The target is a PASTA domain-containing protein from Pseudonocardia.

Target sequence: MPRRRIALALLAVAGIAGCASSGPTWTMPDVVGQNLQAAQDAVQQPTGFEVRVTTRDLSGADRTQVEDVEWRVCTQTPEPGAEITRESMVDLGVVRQAEDC

Starting nanobody, numbered sequentially along its chain: QVQLVESGGGLVQAGGSLRLSCAASGFISSYSLMGWYRQAPGKEREFVAAIRSNGDRTYYADSVKGRFTISRDNAKNTVYLQMNSLKPEDTAVYYCAVLELDGPGQSPKLGYWGQGTQVTVSS

A model of the two together, with the target as the first chain:
């Protein structure tokens, strides 16, 4: 009778592990609310500039972020605490400092 | 088409100093950074320091802050790494690198590497 509990162990192991890549991993910082320069530095300094960061103007006007300090981060992908690697792409949704998210 | 040549590596006692140089040939955009990475045998490559091509911003790994200083001479297209208070843990092959940007508002990515120069710190 004590054998009913064997089937509930590890089910979704294959769904968690994508193709394992060799190399370092890092933890995604919480950068929402920071100016874009501070946010990029928070990602890039610990990762040695090995993780690609892209930015997106949330207004839909496709304005280019020429001076990072003039922009504020409203959204981030991946979320704080997520694992990132050299293959990760960090996306920061931004508005100008005076604009609402 | 950027070529990077490192120099200045060698053997030094703990507490000593070395200065590494990296001469670049070819075009490096004003949006790019130049920097240093290191790799010890059996370890992952580690970021050390970077400097923007316009010279205004520098970046350091926590393990080297206060001991290492990155600088550049744009007239010579050369980046330097002054390494002070060296520790045995600093022993590695040091690589110069160019971190290329795709354009304004984009983060850099690693683009070009040098051949490396050995730094050995004896206790």

All structures and binding outcomes here are computed predictions, not measurements.

The first design is Y59R+L99V+G105I. The binder's Tyr59 hydrogen-bonds to target Asp41 and, like Leu99, rests on target Phe49, while Gly105 makes backbone hydrogen bonds with target Thr55 and Gln65. Predicted binding is greatly reduced, with no reliable pose, so the starting nanobody remains the incumbent. Arginine could pair with the aspartate, but may be a poor substitute for a ring against phenylalanine.

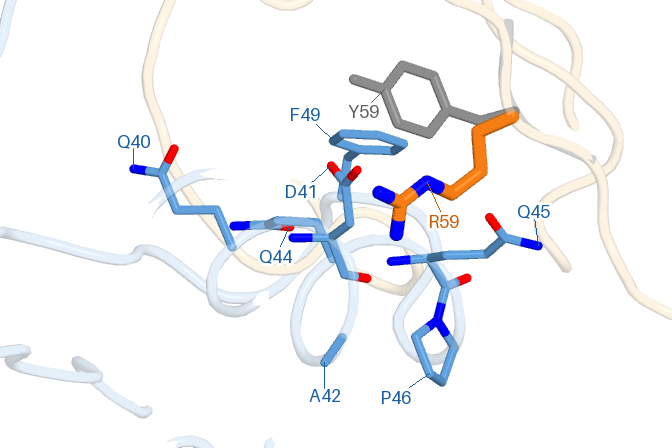
Y59R on the incumbent's pose near target Asp41 and Phe49, with the old side chain gray, the new one orange and target residues blue. Dashes in these pictures mark polar contacts in a single prediction; the description keeps to bonds found in a majority of the models.

R57D+Y59T+L110F replaces both CDR2 partners of target Asp41: Tyr59, and Arg57, which forms a salt bridge with it and hydrogen-bonds to target Gln37. Leu110 has no lasting contact. The design comes out far behind in the prediction and finds no convincing placement. Aspartate at 57 would face a like charge, and threonine may be too short to replace tyrosine.

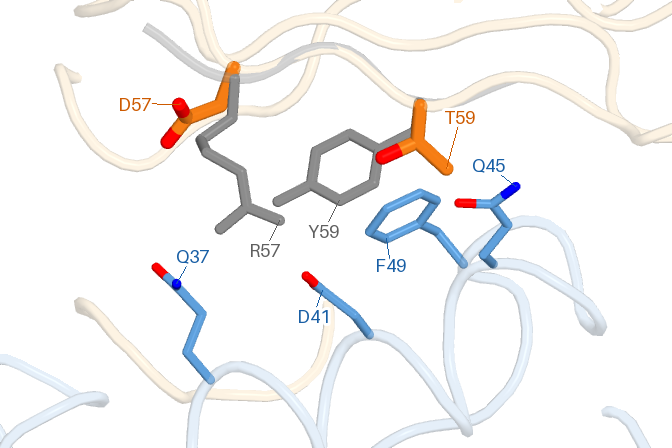
Y59T and R57D on the incumbent's pose, with target Gln37, Asp41 and Phe49.

In L33N+L99Y+S107G, both leucines lie against target Phe49, and Ser107 hydrogen-bonds to the backbone of target Val53 in a strand. This is a much poorer predicted binder, of uncertain pose. Polar asparagine may suit the phenyl ring badly, and glycine may loosen the strand pairing.

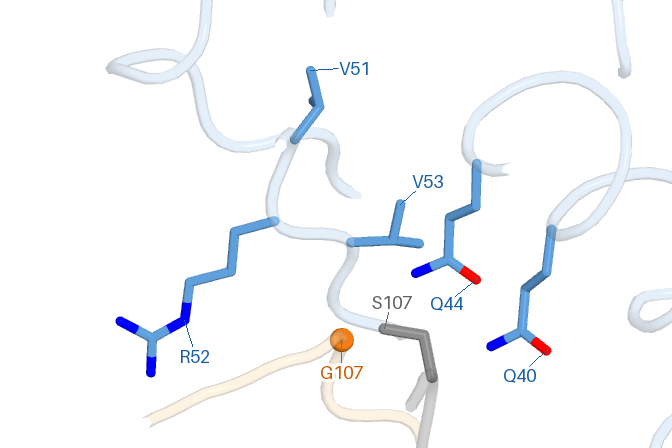
S107G beside target Val51, Arg52 and Val53.

L99G+P104S+L110A trims Leu99 at target Phe49, Pro104 at target Thr64, and the noncontacting Leu110. It underperforms badly in silico, without a dependable complex. Losing nonpolar bulk and proline's rigidity could leave CDR3 less well shaped for the target.

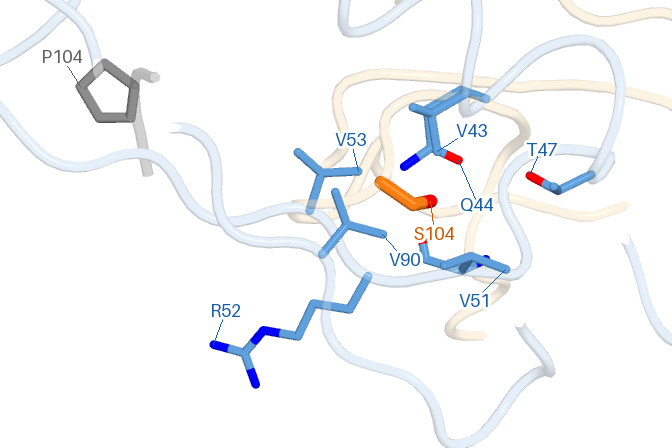
P104S on the incumbent's pose, with target Gln44, Val51 and Val53.

R57Y+D102E+G105D alters the salt bridges from Arg57 to target Asp41 and from Asp102 to target Arg52, along with Gly105 beside target Thr55 and Gln65. Predicted binding is reduced, and the pose is uncertain. Glutamate preserves a charge, but tyrosine gives one up, and the new aspartate may sit uncomfortably near target Asp68.

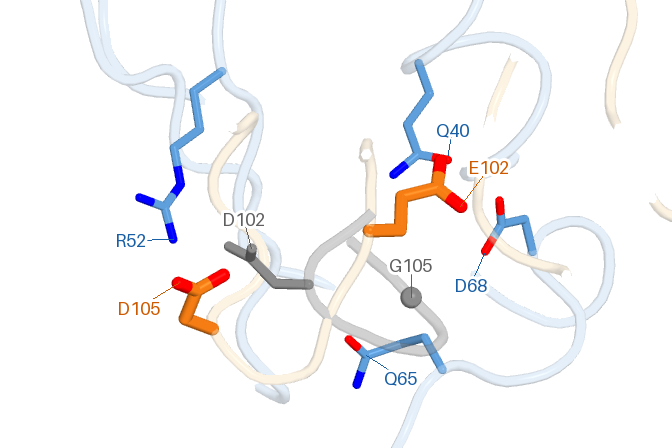
G105D and D102E on the incumbent's pose, with target Arg52, Gln65 and Asp68.

Y59K+L99Q+K109T changes Tyr59, the partner of target Asp41 and Phe49, and Leu99, which also meets that phenylalanine; Lys109 holds no steady contact. The design falls far behind in the prediction, with no trustworthy pose. Flexible polar side chains probably make a poor cover for the target's ring.

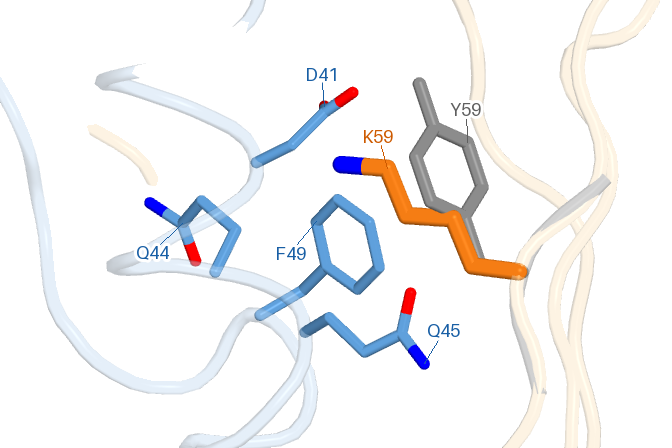
Y59K on the incumbent's pose, near target Asp41, Gln45 and Phe49.

With L33V+R57Y+S107V, the swaps fall on Leu33 at target Phe49, Arg57 at target Gln37 and Asp41, and Ser107 at target Val53. The result is a poorer predicted binder that cannot be placed reliably. The arginine's charge and the serine's hydroxyl both disappear, and either loss could matter.

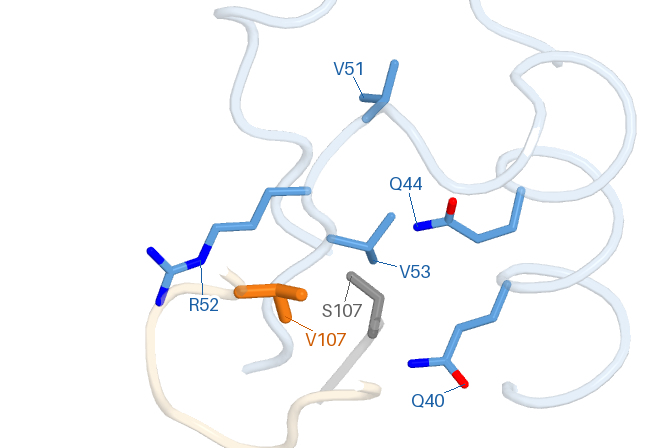
S107V on the incumbent's pose, beside target Arg52 and Val53.

Y59R+D102E+P104N replaces Tyr59 at target Asp41 and Phe49, Asp102 at target Arg52, and Pro104 at target Thr64. Predicted binding drops sharply and no pose is secure. Losing Tyr59 is a recurring suspect, although it never changes alone.

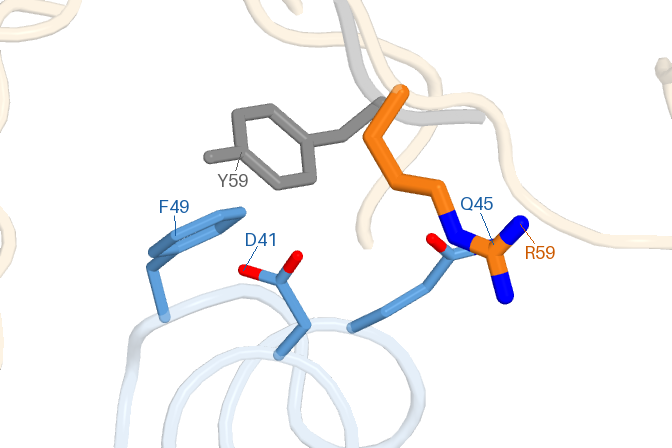
Y59R on the incumbent's pose, with target Asp41, Gln45 and Phe49.

S30G+D56G+G105S changes Ser30 and Asp56, neither in regular contact, and Gly105, bonded through its backbone to target Thr55 and Gln65. Predicted binding is essentially unchanged, and the starting nanobody stays. Ser105 instead makes a backbone hydrogen bond to target Gln40, so a small residue seems tolerable in this version of the loop.

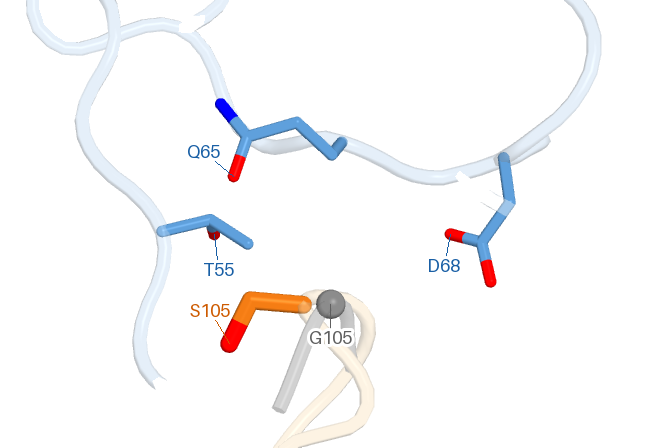
G105S near target Thr55, Gln65 and Asp68.

P104Y+Q106R+P108L reworks CDR3, where Pro104 rests on target Thr64, Pro108 rests on target Phe49, and Gln106 only grazes target Gln40 and the Val53 to Thr55 strand. The design outperforms in silico and becomes the incumbent.

Arg106 forms a salt bridge with target Asp68, lies along Gln40, Val53 and Thr55, and hydrogen-bonds to Gln40 and the Gln65 backbone. Its own backbone bonds to target Gln44 and Val53. Tyr104 retains the contact with target Thr64, Gly105 now bonds to target Gln44, and Phe47 meets target Gln45, while Leu99 and Leu108 merely brush target Phe49. Arginine's long stem and charged tip plausibly explain much of the gain, though the swaps are not separated.

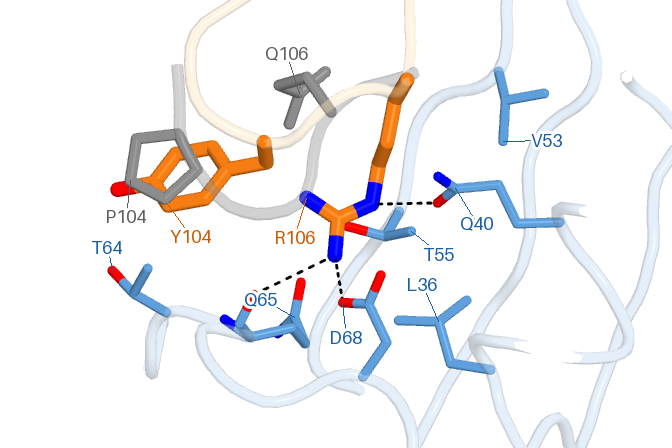
Q106R and P104Y among target Gln40, Val53, Thr55, Thr64 and Asp68.

D56G+L101F+G111I changes Asp56 in CDR2 and Leu101 and Gly111 in CDR3, none of which steadily touches the target. Predicted binding is improved, and all three swaps are carried forward. Phe101 reaches target Phe49, Tyr104 adds contact with target Val66, and Gly56 and Ile111 make no lasting contact. The new ring may restore cover that CDR3 had lost over the phenylalanine.

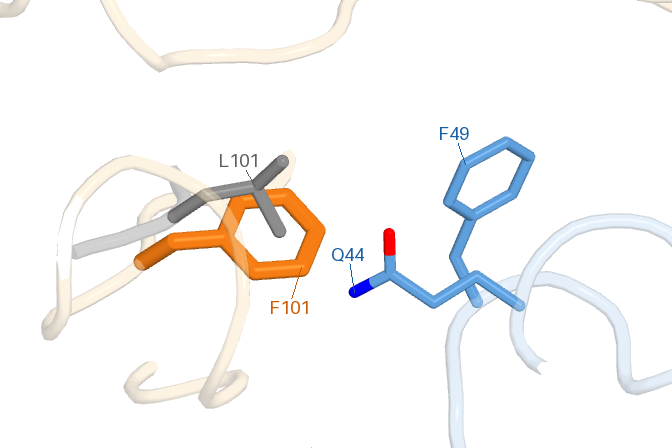
L101F beside target Gln44 and Phe49.

In Y31A+L99M+G105S, Tyr31 grazes target Val66, Leu99 grazes target Gly48 and Phe49, and Gly105 bonds through its backbone to target Gln44. This design underperforms by a wide margin in silico. Met99 does settle against target Phe49, but the pose shifts: Ala31 and Ser105 make little or no contact, Tyr104 leaves target Val66, and Arg106 loses its hold on target Thr55 and the Val53 backbone. Serine was tolerated at 105 earlier, so the cost may come from the remodelled loop or from the accompanying swaps.

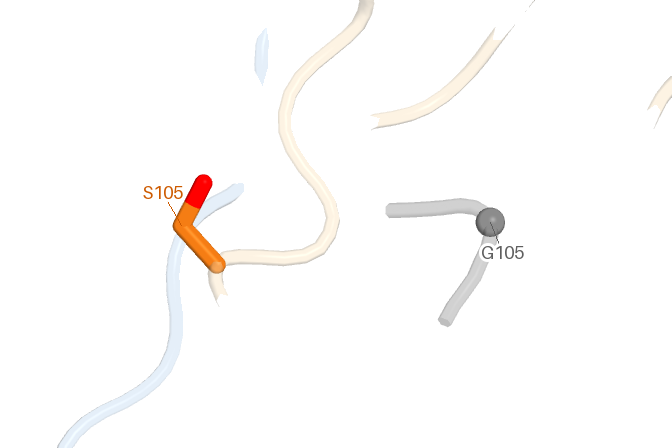
G105S with the old binder laid onto the new pose and no target residue near enough to draw.

Y59Q+R106Q+L108Q puts glutamine in place of Tyr59 at target Asp41, Gln45 and Phe49, Arg106 with its network around target Asp68, and Leu108, which skims target Phe49, Glu50 and Arg52. It is a far poorer predicted binder, with no credible pose. Glutamine can hydrogen-bond, but supplies neither the ring nor the charge that these sites seem to use.

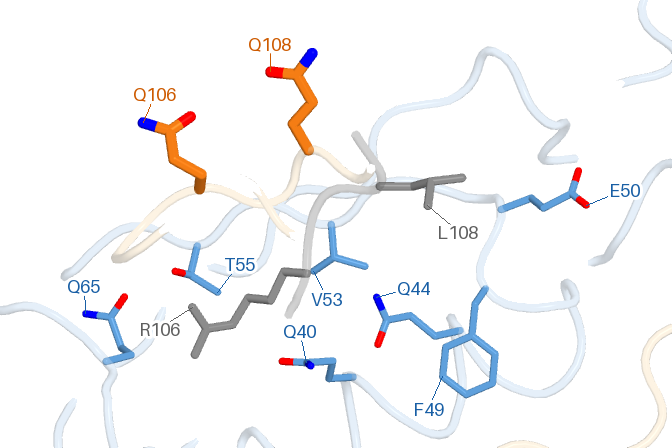
R106Q and L108Q on the incumbent's pose, with target Gln40, Phe49 and Val53.

N54S+G55S+S107R changes the noncontacting Asn54 and Gly55 of CDR2, and Ser107, which by now only brushes target Arg52 and Val53. It comes out ahead in the prediction and takes over as incumbent. Arg107 lies against target Arg52 and Met89, while the new serines make no steady contact. Despite the like charges, arginines can stack, and the long side chain may cover strand surface that serine cannot reach.

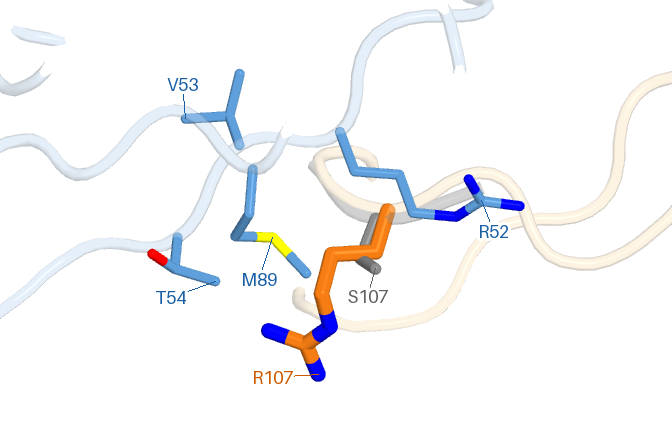
S107R beside target Arg52, Thr54 and Met89.

R57K+Y104F+L108M exchanges similar side chains: Arg57 touches target Gln37 and pairs with Asp41, Tyr104 rests on target Thr64 and Val66, and Leu108 lightly meets target Phe49, Glu50 and Arg52. Predicted binding is greatly reduced. Lys57 keeps the salt bridge but leaves target Gln37, Phe104 keeps the tyrosine's packing, and Met108 gains a backbone hydrogen bond to target Arg52. Arg106 loses its hydrogen bond to target Gln40. These modest changes do not readily explain so large a fall.

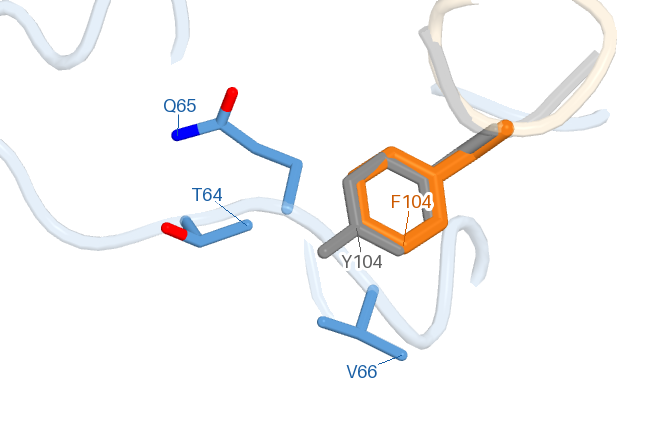
Y104F against target Thr64, Gln65 and Val66.

R52Q+Y59K+L99Q replaces the binder's own Arg52, which grazes target Gln40, Gln44 and Phe49, together with Tyr59 at target Asp41, Gln45 and Phe49, and Leu99 at the edge of target Gly48 and Phe49. The design lands far behind in the prediction and has no reliable pose. As before, polar replacements around the phenylalanine are a likely cause.

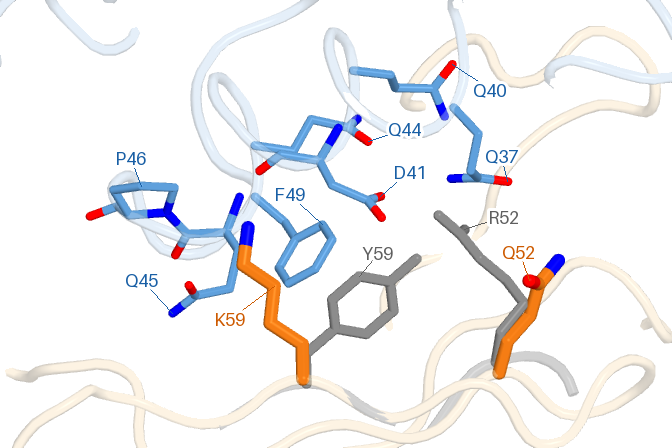
Y59K and R52Q on the incumbent's pose, with target Asp41, Gln44 and Phe49.

Y31W+Y104L+R106F alters Tyr31, just touching target Val66, Tyr104 on target Thr64 and Val66, and Arg106 between target Gln40 and Asp68. It underperforms heavily in silico, leaving the pose uncertain. Phenylalanine offers bulk but no charge or side-chain hydrogen bonds, which probably suits this polar site poorly.

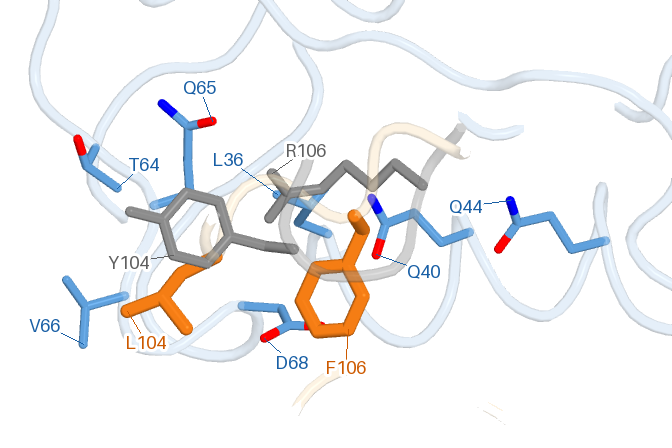
R106F and Y104L with target Gln40, Thr64, Val66 and Asp68.

Y59L+R106A+L108F replaces Tyr59 at target Asp41, Gln45 and Phe49, Arg106 at target Gln40 and Asp68, and Leu108, glancing off target Phe49. A much poorer predicted binder results, with no dependable placement. Leucine lacks the tyrosine's hydroxyl and alanine cannot reach the aspartate, losses that an extra ring apparently does not offset.

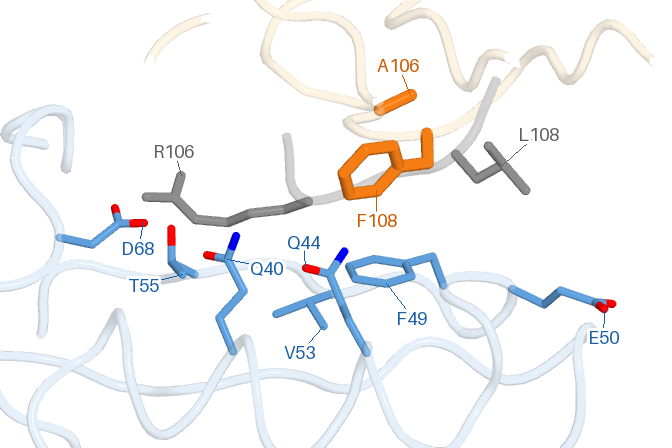
R106A and L108F on the incumbent's pose, with target Gln40, Phe49 and Asp68.

The best design overall is N54S+G55S+D56G+L101F+P104Y+Q106R+S107R+P108L+G111I. It is a far better predicted binder than the starting nanobody, and its interface is modelled with confidence.

Final sequence: QVQLVESGGGLVQAGGSLRLSCAASGFISSYSLMGWYRQAPGKEREFVAAIRSSSGRTYYADSVKGRFTISRDNAKNTVYLQMNSLKPEDTAVYYCAVLEFDGYGRRLKLIYWGQGTQVTVSS

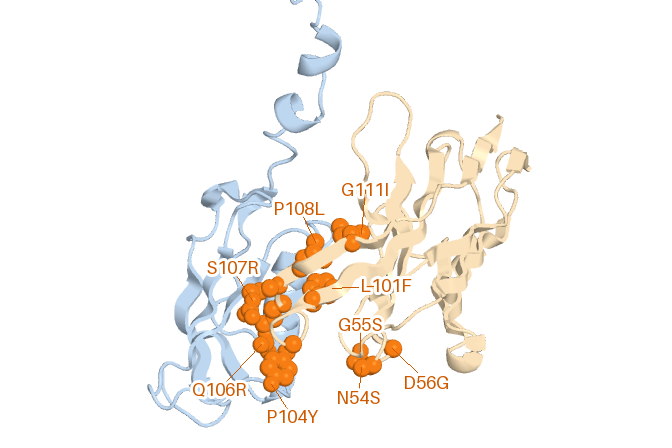
The final complex, with the target pale blue, the binder pale orange and side chains that differ from the start as orange spheres.

The predictions favor a binder that surrounds target Phe49 with nonpolar side chains, here Leu33, Phe47, Tyr59 and Phe101, while framework Tyr37 and Tyr60 hydrogen-bond to the target at Gly48 and Gln45. Target Asp41 is best served by arginine at 57 and tyrosine at 59, whose ring and hydroxyl meet nonpolar and polar neighbors at once. In CDR3, the preferred set is tyrosine at 104 over target Thr64 and Val66, glycine at 105, arginine at 106 spanning target Gln40, Val53 and Asp68, and another arginine at 107 against target Arg52 and Met89.

The predictions argue against replacing Arg57, Tyr59 or Arg106, crowding position 105, or adding polar side chains around target Phe49. Every design that changes Leu99 also falls far behind, although that leucine ends with only slight contact. Because the swaps always come in groups, these preferences are inferences, strongest where several different replacements point the same way.